# Tuning a minibinder against a LuxR family protein

The target is a regulatory LuxR family protein from Enterobacterales, and the sequence here may cover just one domain.

Target sequence: MESHFVIWPNRNLFLKSGLTDLLKSKFCNHKFDEQIFVDFSIYNIKLFTNNEWIIFLEKTAMHIILIYDRYMEALANYWMSVSGKITKKVSIRDSYRFLSLNYAREFNHPGRKKLTEVELQVLDLYLAGNSVKEISHRLYTNKKRVYGLLYSLEKKLCIRMKAILVW

The site lies toward the target's N-terminus. It takes in a strand (V6 to W8) with its flanking loops, a helical stretch from E52 to T60, and nearby side chains such as I36, L47 and M62.

The starting binder has 79 residues: SRETLNRLLSIIEEAKEDNKGDKEVVKDLKDLQKLVKNGASVTEIDAVLEDFLFKHVRKLSNRIFMKLFKVYKELFNMQ

The predicted pose of the binder on its target:
């Protein structure tokens, strides 16, 4: 019986190969024809901080499994808590060629508030390397407001902004 | 595989009509169409289709998006 799945983005051949092997060996009884595996690695982080990602989550009829690395764990936790389309997250261990499928515990959804559009814009600009001053100019606001938005981001993502940039 | 690519060409024509007022979307659809007609590999077509779907997710109707995404899934599984 063939197992059909899809990975997006499909830029990591080792991930595809490892996932293919894993699905053949241990999870052959699972149906993945209604699921998308998302390569949620640090190298793809900019794909997940823009409006296109939000619209993708809204448009897809399929359920999403995030395959995340250690640098993306906080963002994976956030997106799983605010989107019903993300049904599972699976960590990738840096030292292994094979995925370590931790059965996703039912994530406790503590009523975490969604990022606002302005907060997402600030996150996107910050990850692009813009200073607080540059962000304030691009958003037609002041530094005090941008610091407040960064603080709100840190609370909602449960991480310090500096930790997102270390990879 | 040929049937999948012929279906992709049909969906591309449909998408061009749906988005005829958007020069960027139409240009990218024409580039994808040329890639398919020029006999590019499944791997290359799949990569370009992937980029197209993400880049234009906001502009595509749900119907066109899902049709293209199903082709993307089929191409992915041919590799």
């Amino acid at each position: 019986m063939e197992s059909h799945f899809v990975i997006w983005p499909n830029r990591n051949l080792f991930l595809k190969s490892g996932l293919t092997d894993l699905l053949k060996s241990k999870f052959c009884n699972h149906k993945f024809d209604e699921q998308i595996f998302v390569d949620f690695s640090i190298y793809n982080i900019k794909l997940f901080t823009n409006n296109e990602w939000i619209i993708f989550l809204e448009k897809t009829a399929m359920h999403i499994i995030l395959i995340y690395d250690r640098y993306m764990e906080a963002l994976a936790n956030y997106w799983m808590s605010v989107s019903g389309k993300i049904t599972k997250k699976v960590s990738i261990r840096d030292s292994y060629r094979f995925l370590s499928l931790n059965y996703a515990r039912e994530f406790n959804h503590p009523g975490r508030k969604k990022l606002t559009e302005v907060e997402l814009q600030v996150l996107d600009l910050y990850l692009a390397g813009n200073s607080v001053k540059e962000i304030s100019h691009r958003l037609y606001t002041n530094k005090k407001r941008v610091y407040g938005l960064l603080y709100s981001l840190e609370k909602k993502l449960c991480i310090r902004m500096k930790a997102i940039l270390v990879w | 595989s040929r049937e999948t690519l012929n279906r992709l060409l049909s969906i591309i024509e449909e998408a061009k009509e749906d988005n005829k007022g958007d020069k960027e979307v139409v240009k990218d659809l024409k580039d994808l169409q040329k890639l398919v007609k020029n006999g590019a590999s499944v791997t290359e077509i799949d990569a370009v289709l992937e980029d197209f779907l993400f880049k234009h997710v906001r502009k595509l109707s749900n119907r066109i998006f899902m049709k293209l995404f199903k082709v993307y899934k089929e191409l992915f599984n041919m590799q």

Every structure and binding effect below is computed, with nothing measured at the bench. Each mutant is built from the incumbent, the best design so far, and compared with it. At the outset, the model cannot place the binder on the target with confidence.

## F54R/F69V

The model suggests that F54R/F69V leaves affinity lower than before. The swaps put a charge in place of one aromatic ring in binder helix 3 and shrink another in helix 4. Neither design docks convincingly, so contacts cannot explain the drop.

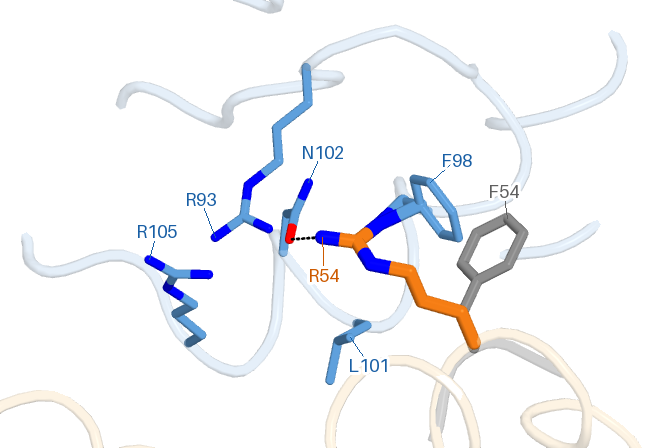
F54R near target R93, F98 and L101, with the old binder overlaid on the new pose, the old side chain gray, the new one orange and target residues blue. In every panel, a dashed line is a polar contact in that particular model; the text goes by what most predictions agree on, which may be fewer bonds.

## V57Y

The V57Y variant is predicted to bind less avidly than the incumbent. A small branched side chain in helix 3 becomes a large ring, but the placement stays uncertain and offers no explanation.

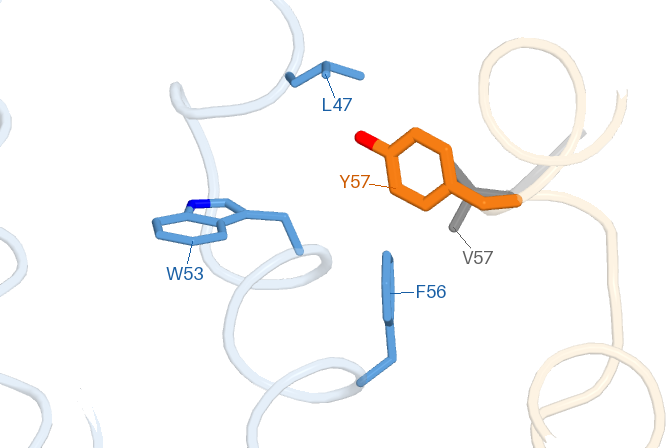
V57Y near target L47, W53 and F56, with the old binder overlaid on the new pose.

## R58Q/F65M

Swap in R58Q/F65M and the predicted binding weakens. Helix 3 loses a charge and helix 4 a ring. With no reliable complex, neither swap can be singled out, and the starting design stays.

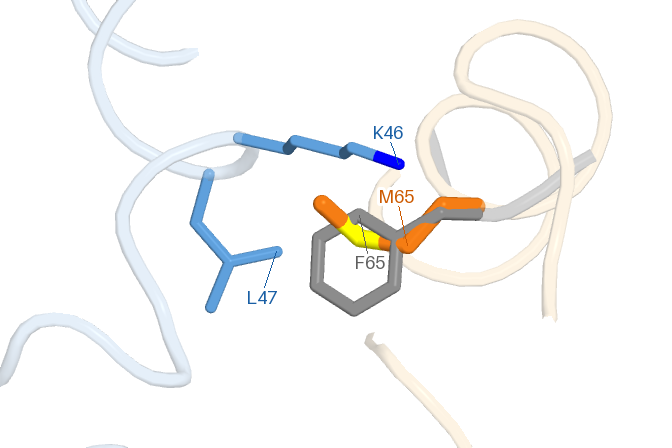
F65M near target K46 and L47, with the old binder overlaid on the new pose.

## M66Q

The predicted binding call for M66Q is a gain. The binder now settles into a credible position, where Q66 in helix 4 hydrogen-bonds to the backbone of target K59. Glutamine's amide can donate a hydrogen bond that methionine cannot, which may help fix the orientation. M66Q is carried forward.

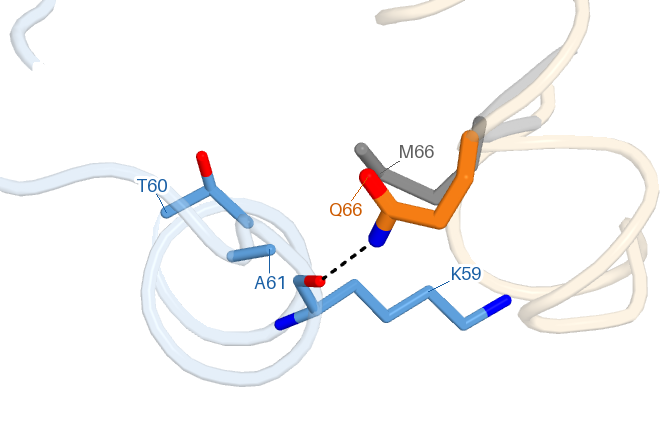
M66Q beside target K59, T60 and A61.

## V57Y on the M66Q background

Computed against the new incumbent, V57Y is strongly negative for binding. Binder V57 rests against target E52, I55 and F56, and its backbone bonds to K59. With tyrosine, the docking becomes unreliable. The ring may be hard to accommodate in this particular arrangement.

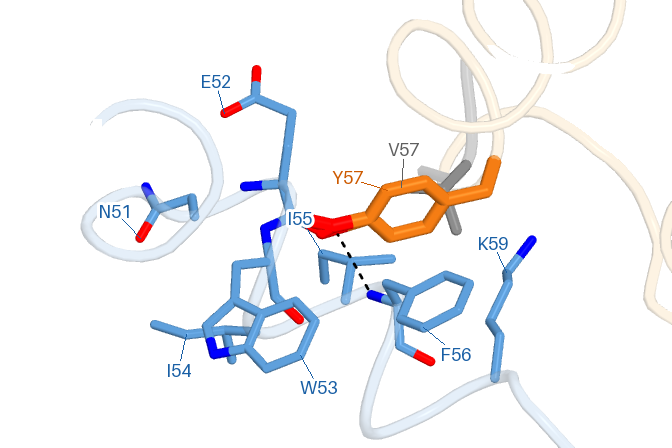
V57Y beside target E52, I55, F56 and K59.

## F65Y

The model suggests that F65Y leaves affinity far lower. Binder F65, in helix 4, lies against target F56 and K59, while the mutant has no dependable placement. The only addition is a hydroxyl, which perhaps lacks room or a polar partner.

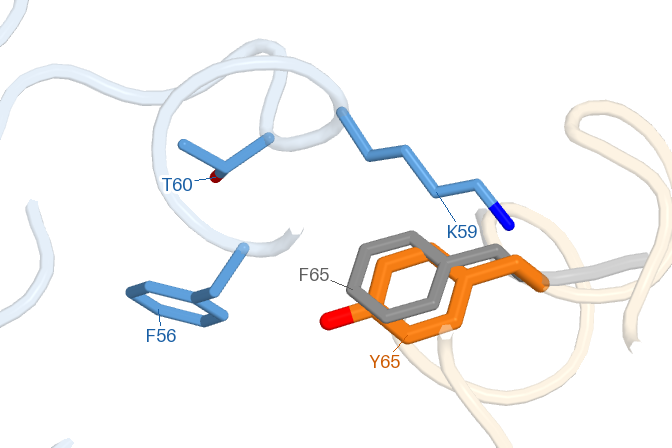
F65Y beside target F56, K59 and T60.

## F76H

The F76H variant is expected to bind much more avidly than the incumbent. In helix 4, F76 touches target F5, V6, I7, N10 and K16. Histidine keeps V6 and N10 and adds a hydrogen bond to the I7 backbone. A smaller, polar ring plausibly suits a strand with backbone groups available for bonding.

The rest of the interface shifts too. Binder F54 gains target F56, V57 trades E52 for K59, and F65 reaches T60, while R58 leaves I55 and F69 leaves V6. The incumbent now carries M66Q/F76H.

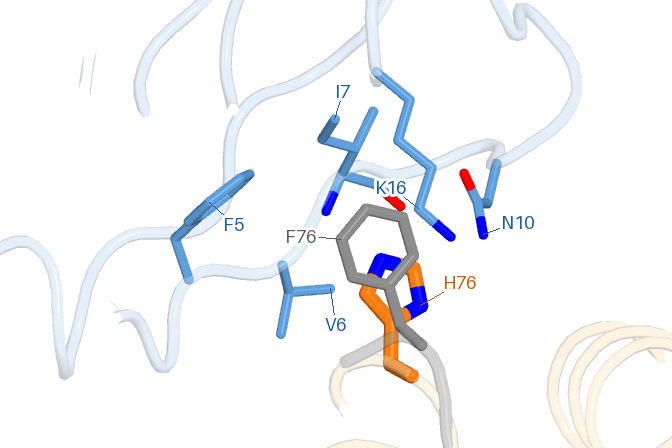
F76H beside target V6, I7 and N10.

## F54I

Swap in F54I and the design ends up a weaker binder in the model. From helix 3, F54 nestles among target W8, L47, E52, W53 and F56. Isoleucine loses L47 and W53, suggesting that this hydrophobic patch needs the ring's reach. Binder E50 also trades its bond to the target N10 backbone for one to W8, and binder N77 loses target H4.

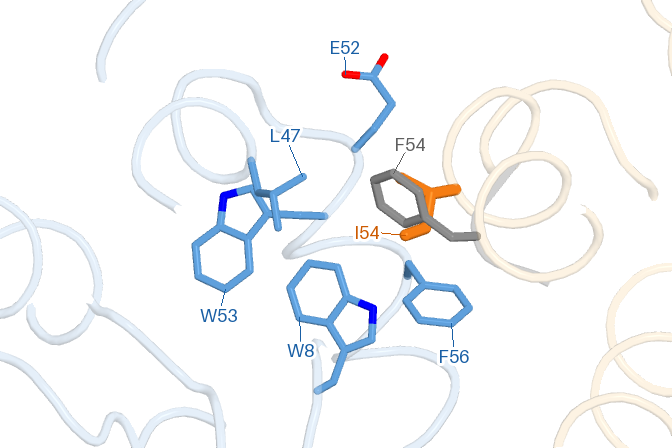
F54I among target W8, L47, E52, W53 and F56.

## F69L

The predicted binding call for F69L is a large loss. Binder F69 leans on target T60 and M62, and with leucine the model can no longer position the binder confidently. Both residues are greasy, so the ring's size and flat shape probably matter.

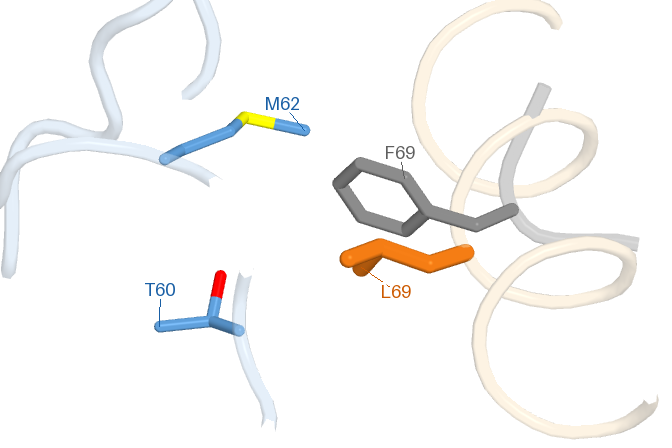
F69L beside target T60 and M62.

## R58H/N62L

The computed outcome for R58H/N62L is sharply negative for binding. Binder R58 forms a salt bridge with target E52, while N62 in helix 4 only grazes target K59. The mutant has no trustworthy docking. Histidine, shorter and mostly neutral, is a poor stand-in for arginine, but N62L may share the blame.

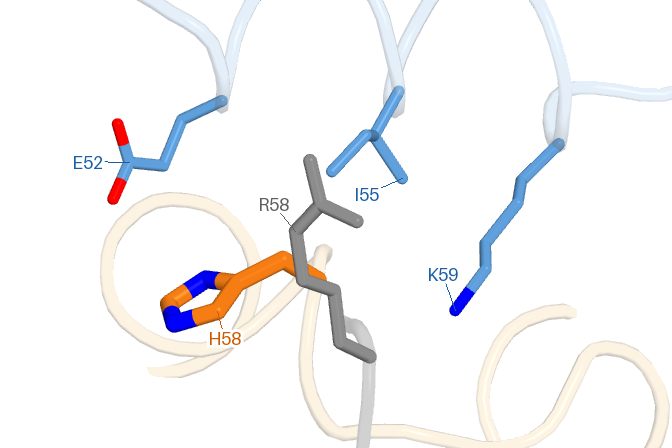
R58H beside target E52, I55 and K59.

## L53S

The model suggests that L53S leaves affinity much lower. Binder L53, in helix 3, sits against target F56, whereas serine makes no lasting contact. Binder V57 loses target K59, and both F65 and F69 lose T60. New contacts from binder A47, V57 and R58 to target R11, E52 and I55, respectively, evidently do not compensate. Leucine's nonpolar bulk may help seat both helices.

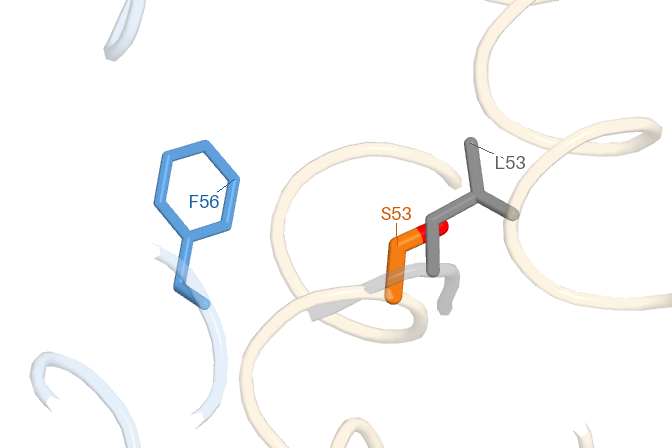
L53S beside target F56.

## V57Y/N77Q

The V57Y/N77Q variant is predicted to bind more avidly than the incumbent. Y57 keeps valine's contacts with target F56 and K59, reaches I55, and hydrogen-bonds to both the side chain and backbone of E52. In helix 4, Q77 adds a hydrogen bond to target H4, which the shorter asparagine merely touches. The binder's A47 backbone also bonds to target R11.

V57Y alone fared poorly on both earlier backgrounds. The shifts that came with F76H may have made room for it, or N77Q may supply the gain; no mutant separates these possibilities. Both swaps are carried forward.

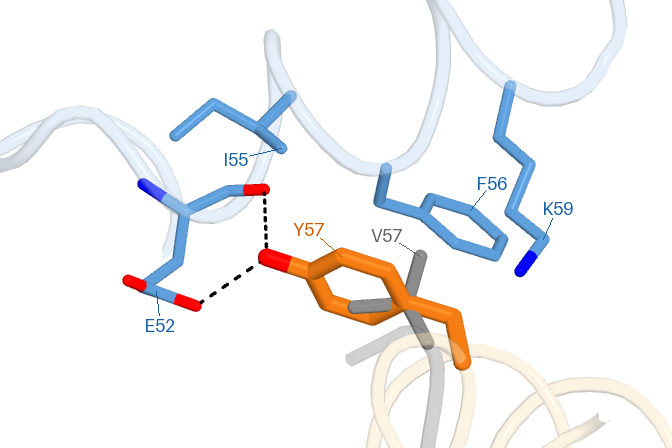
V57Y beside target E52, I55, F56 and K59.

## A47Y/Y57G

Swap in A47Y/Y57G and the predicted binding becomes far weaker. In helix 3, Y47 lies against target R11 but lacks alanine's backbone bond to it. G57 retains only its backbone bond to target K59, giving up E52, I55 and F56. Glycine also tends to loosen helices, though either swap could drive the loss.

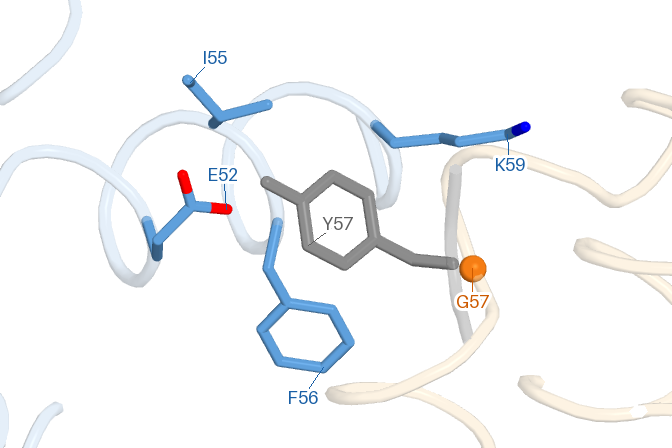
Y57G beside target E52, I55, F56 and K59.

## L53K

The predicted binding call for L53K is a steep loss. Leucine's contact with target F56 gives way to an uncertain placement of the whole binder. Since small serine and long, charged lysine both fare badly, this position seems to need a nonpolar side chain.

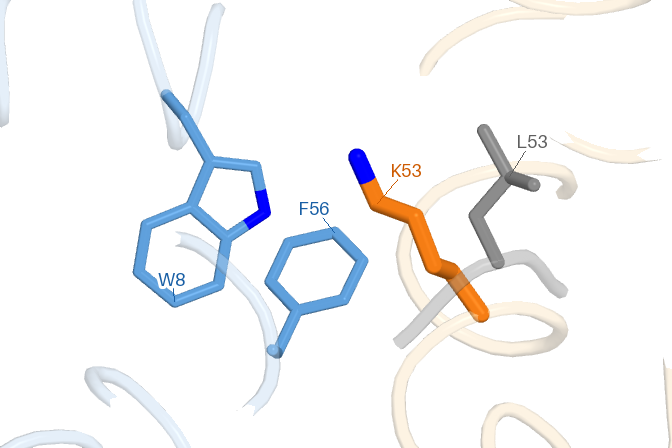
L53K near target W8 and F56, with the mutant overlaid on the earlier design's pose.

## E50L/D51G

Computed against the incumbent, E50L/D51G is heavily negative for binding. Both helix 3 acids form salt bridges with target R11. E50 also touches W8 and P9 and bonds to the N10 backbone. L50 keeps only W8, and G51 has no stable contact.

Binder D46, A47 and L53 also lose target N10, R11 and F56, respectively. The polar network around this target loop appears to unravel, though the swaps cannot be judged separately.

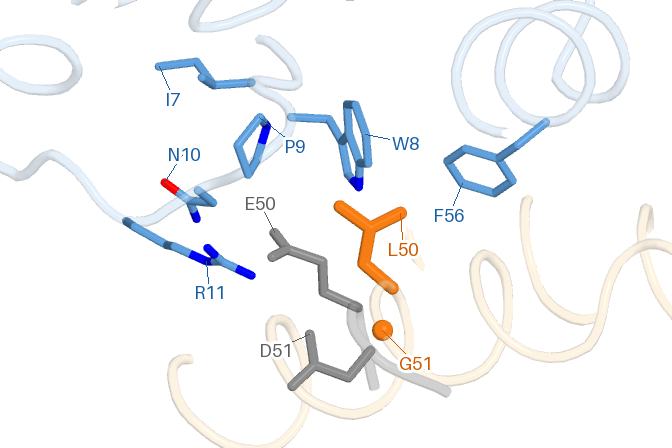
E50L/D51G beside target W8, P9, N10 and R11.

## E50Q

The model suggests that E50Q leaves affinity about where it was. Glutamine gives up target W8 and the R11 salt bridge, and binder A47 loses its bond to R11. However, Q50 still touches P9, lies against N10 and keeps the bond to its backbone. The charge at position 50 therefore looks dispensable, at least with binder D51 present. The incumbent stays.

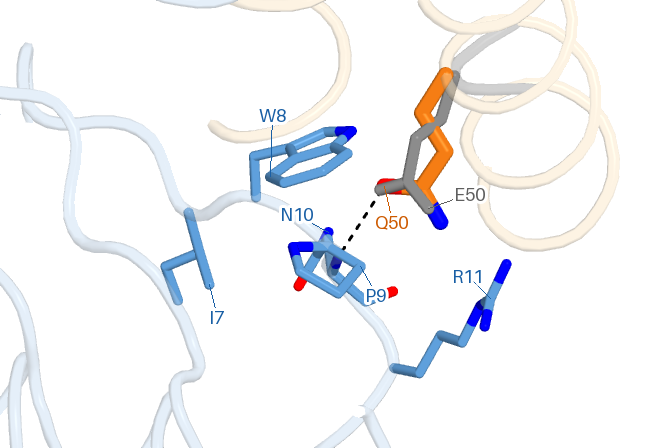
E50Q beside target W8, P9, N10 and R11.

## The resulting design

The best design overall is V57Y/M66Q/F76H/N77Q. It has a confidently modelled interface and is predicted to bind far better than the start.

Final sequence: SRETLNRLLSIIEEAKEDNKGDKEVVKDLKDLQKLVKNGASVTEIDAVLEDFLFKHYRKLSNRIFQKLFKVYKELHQMQ

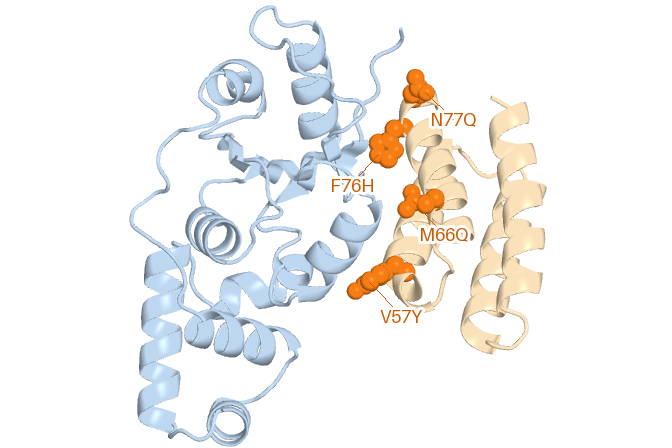
The whole final complex, with the target pale blue, the binder pale orange and side chains that differ from the start as orange spheres.

## What this target wants

The predictions favor a hydrophobic center spread across binder helices 3 and 4. That means leucine at 53 against target F56, and phenylalanines at 54 (by target W8, L47 and W53), 65 (by F56, K59 and T60) and 69 (by I36, T60 and M62).

Around it, they favor polar groups that reach the target's backbone: binder Q66 to K59 and H76 to I7 have the clearest support. Binder Y57 and Q77, bonding to target E52 and H4, are supported only as a pair on that background. Binder Y72 and K73 also cover target V6, but are untested.

The modelled salt bridges, binder D51 to target R11 and binder R58 to target E52, seem worth keeping, although neither position is changed alone. Position 50 accepts glutamate or glutamine, both bonding to the target N10 backbone.

The predictions disfavor polar residues at binder position 53, aliphatic replacements for the rings at 54 and 69, a hydroxyl on the ring at 65, and stripping the polar groups from 50 and 51 together.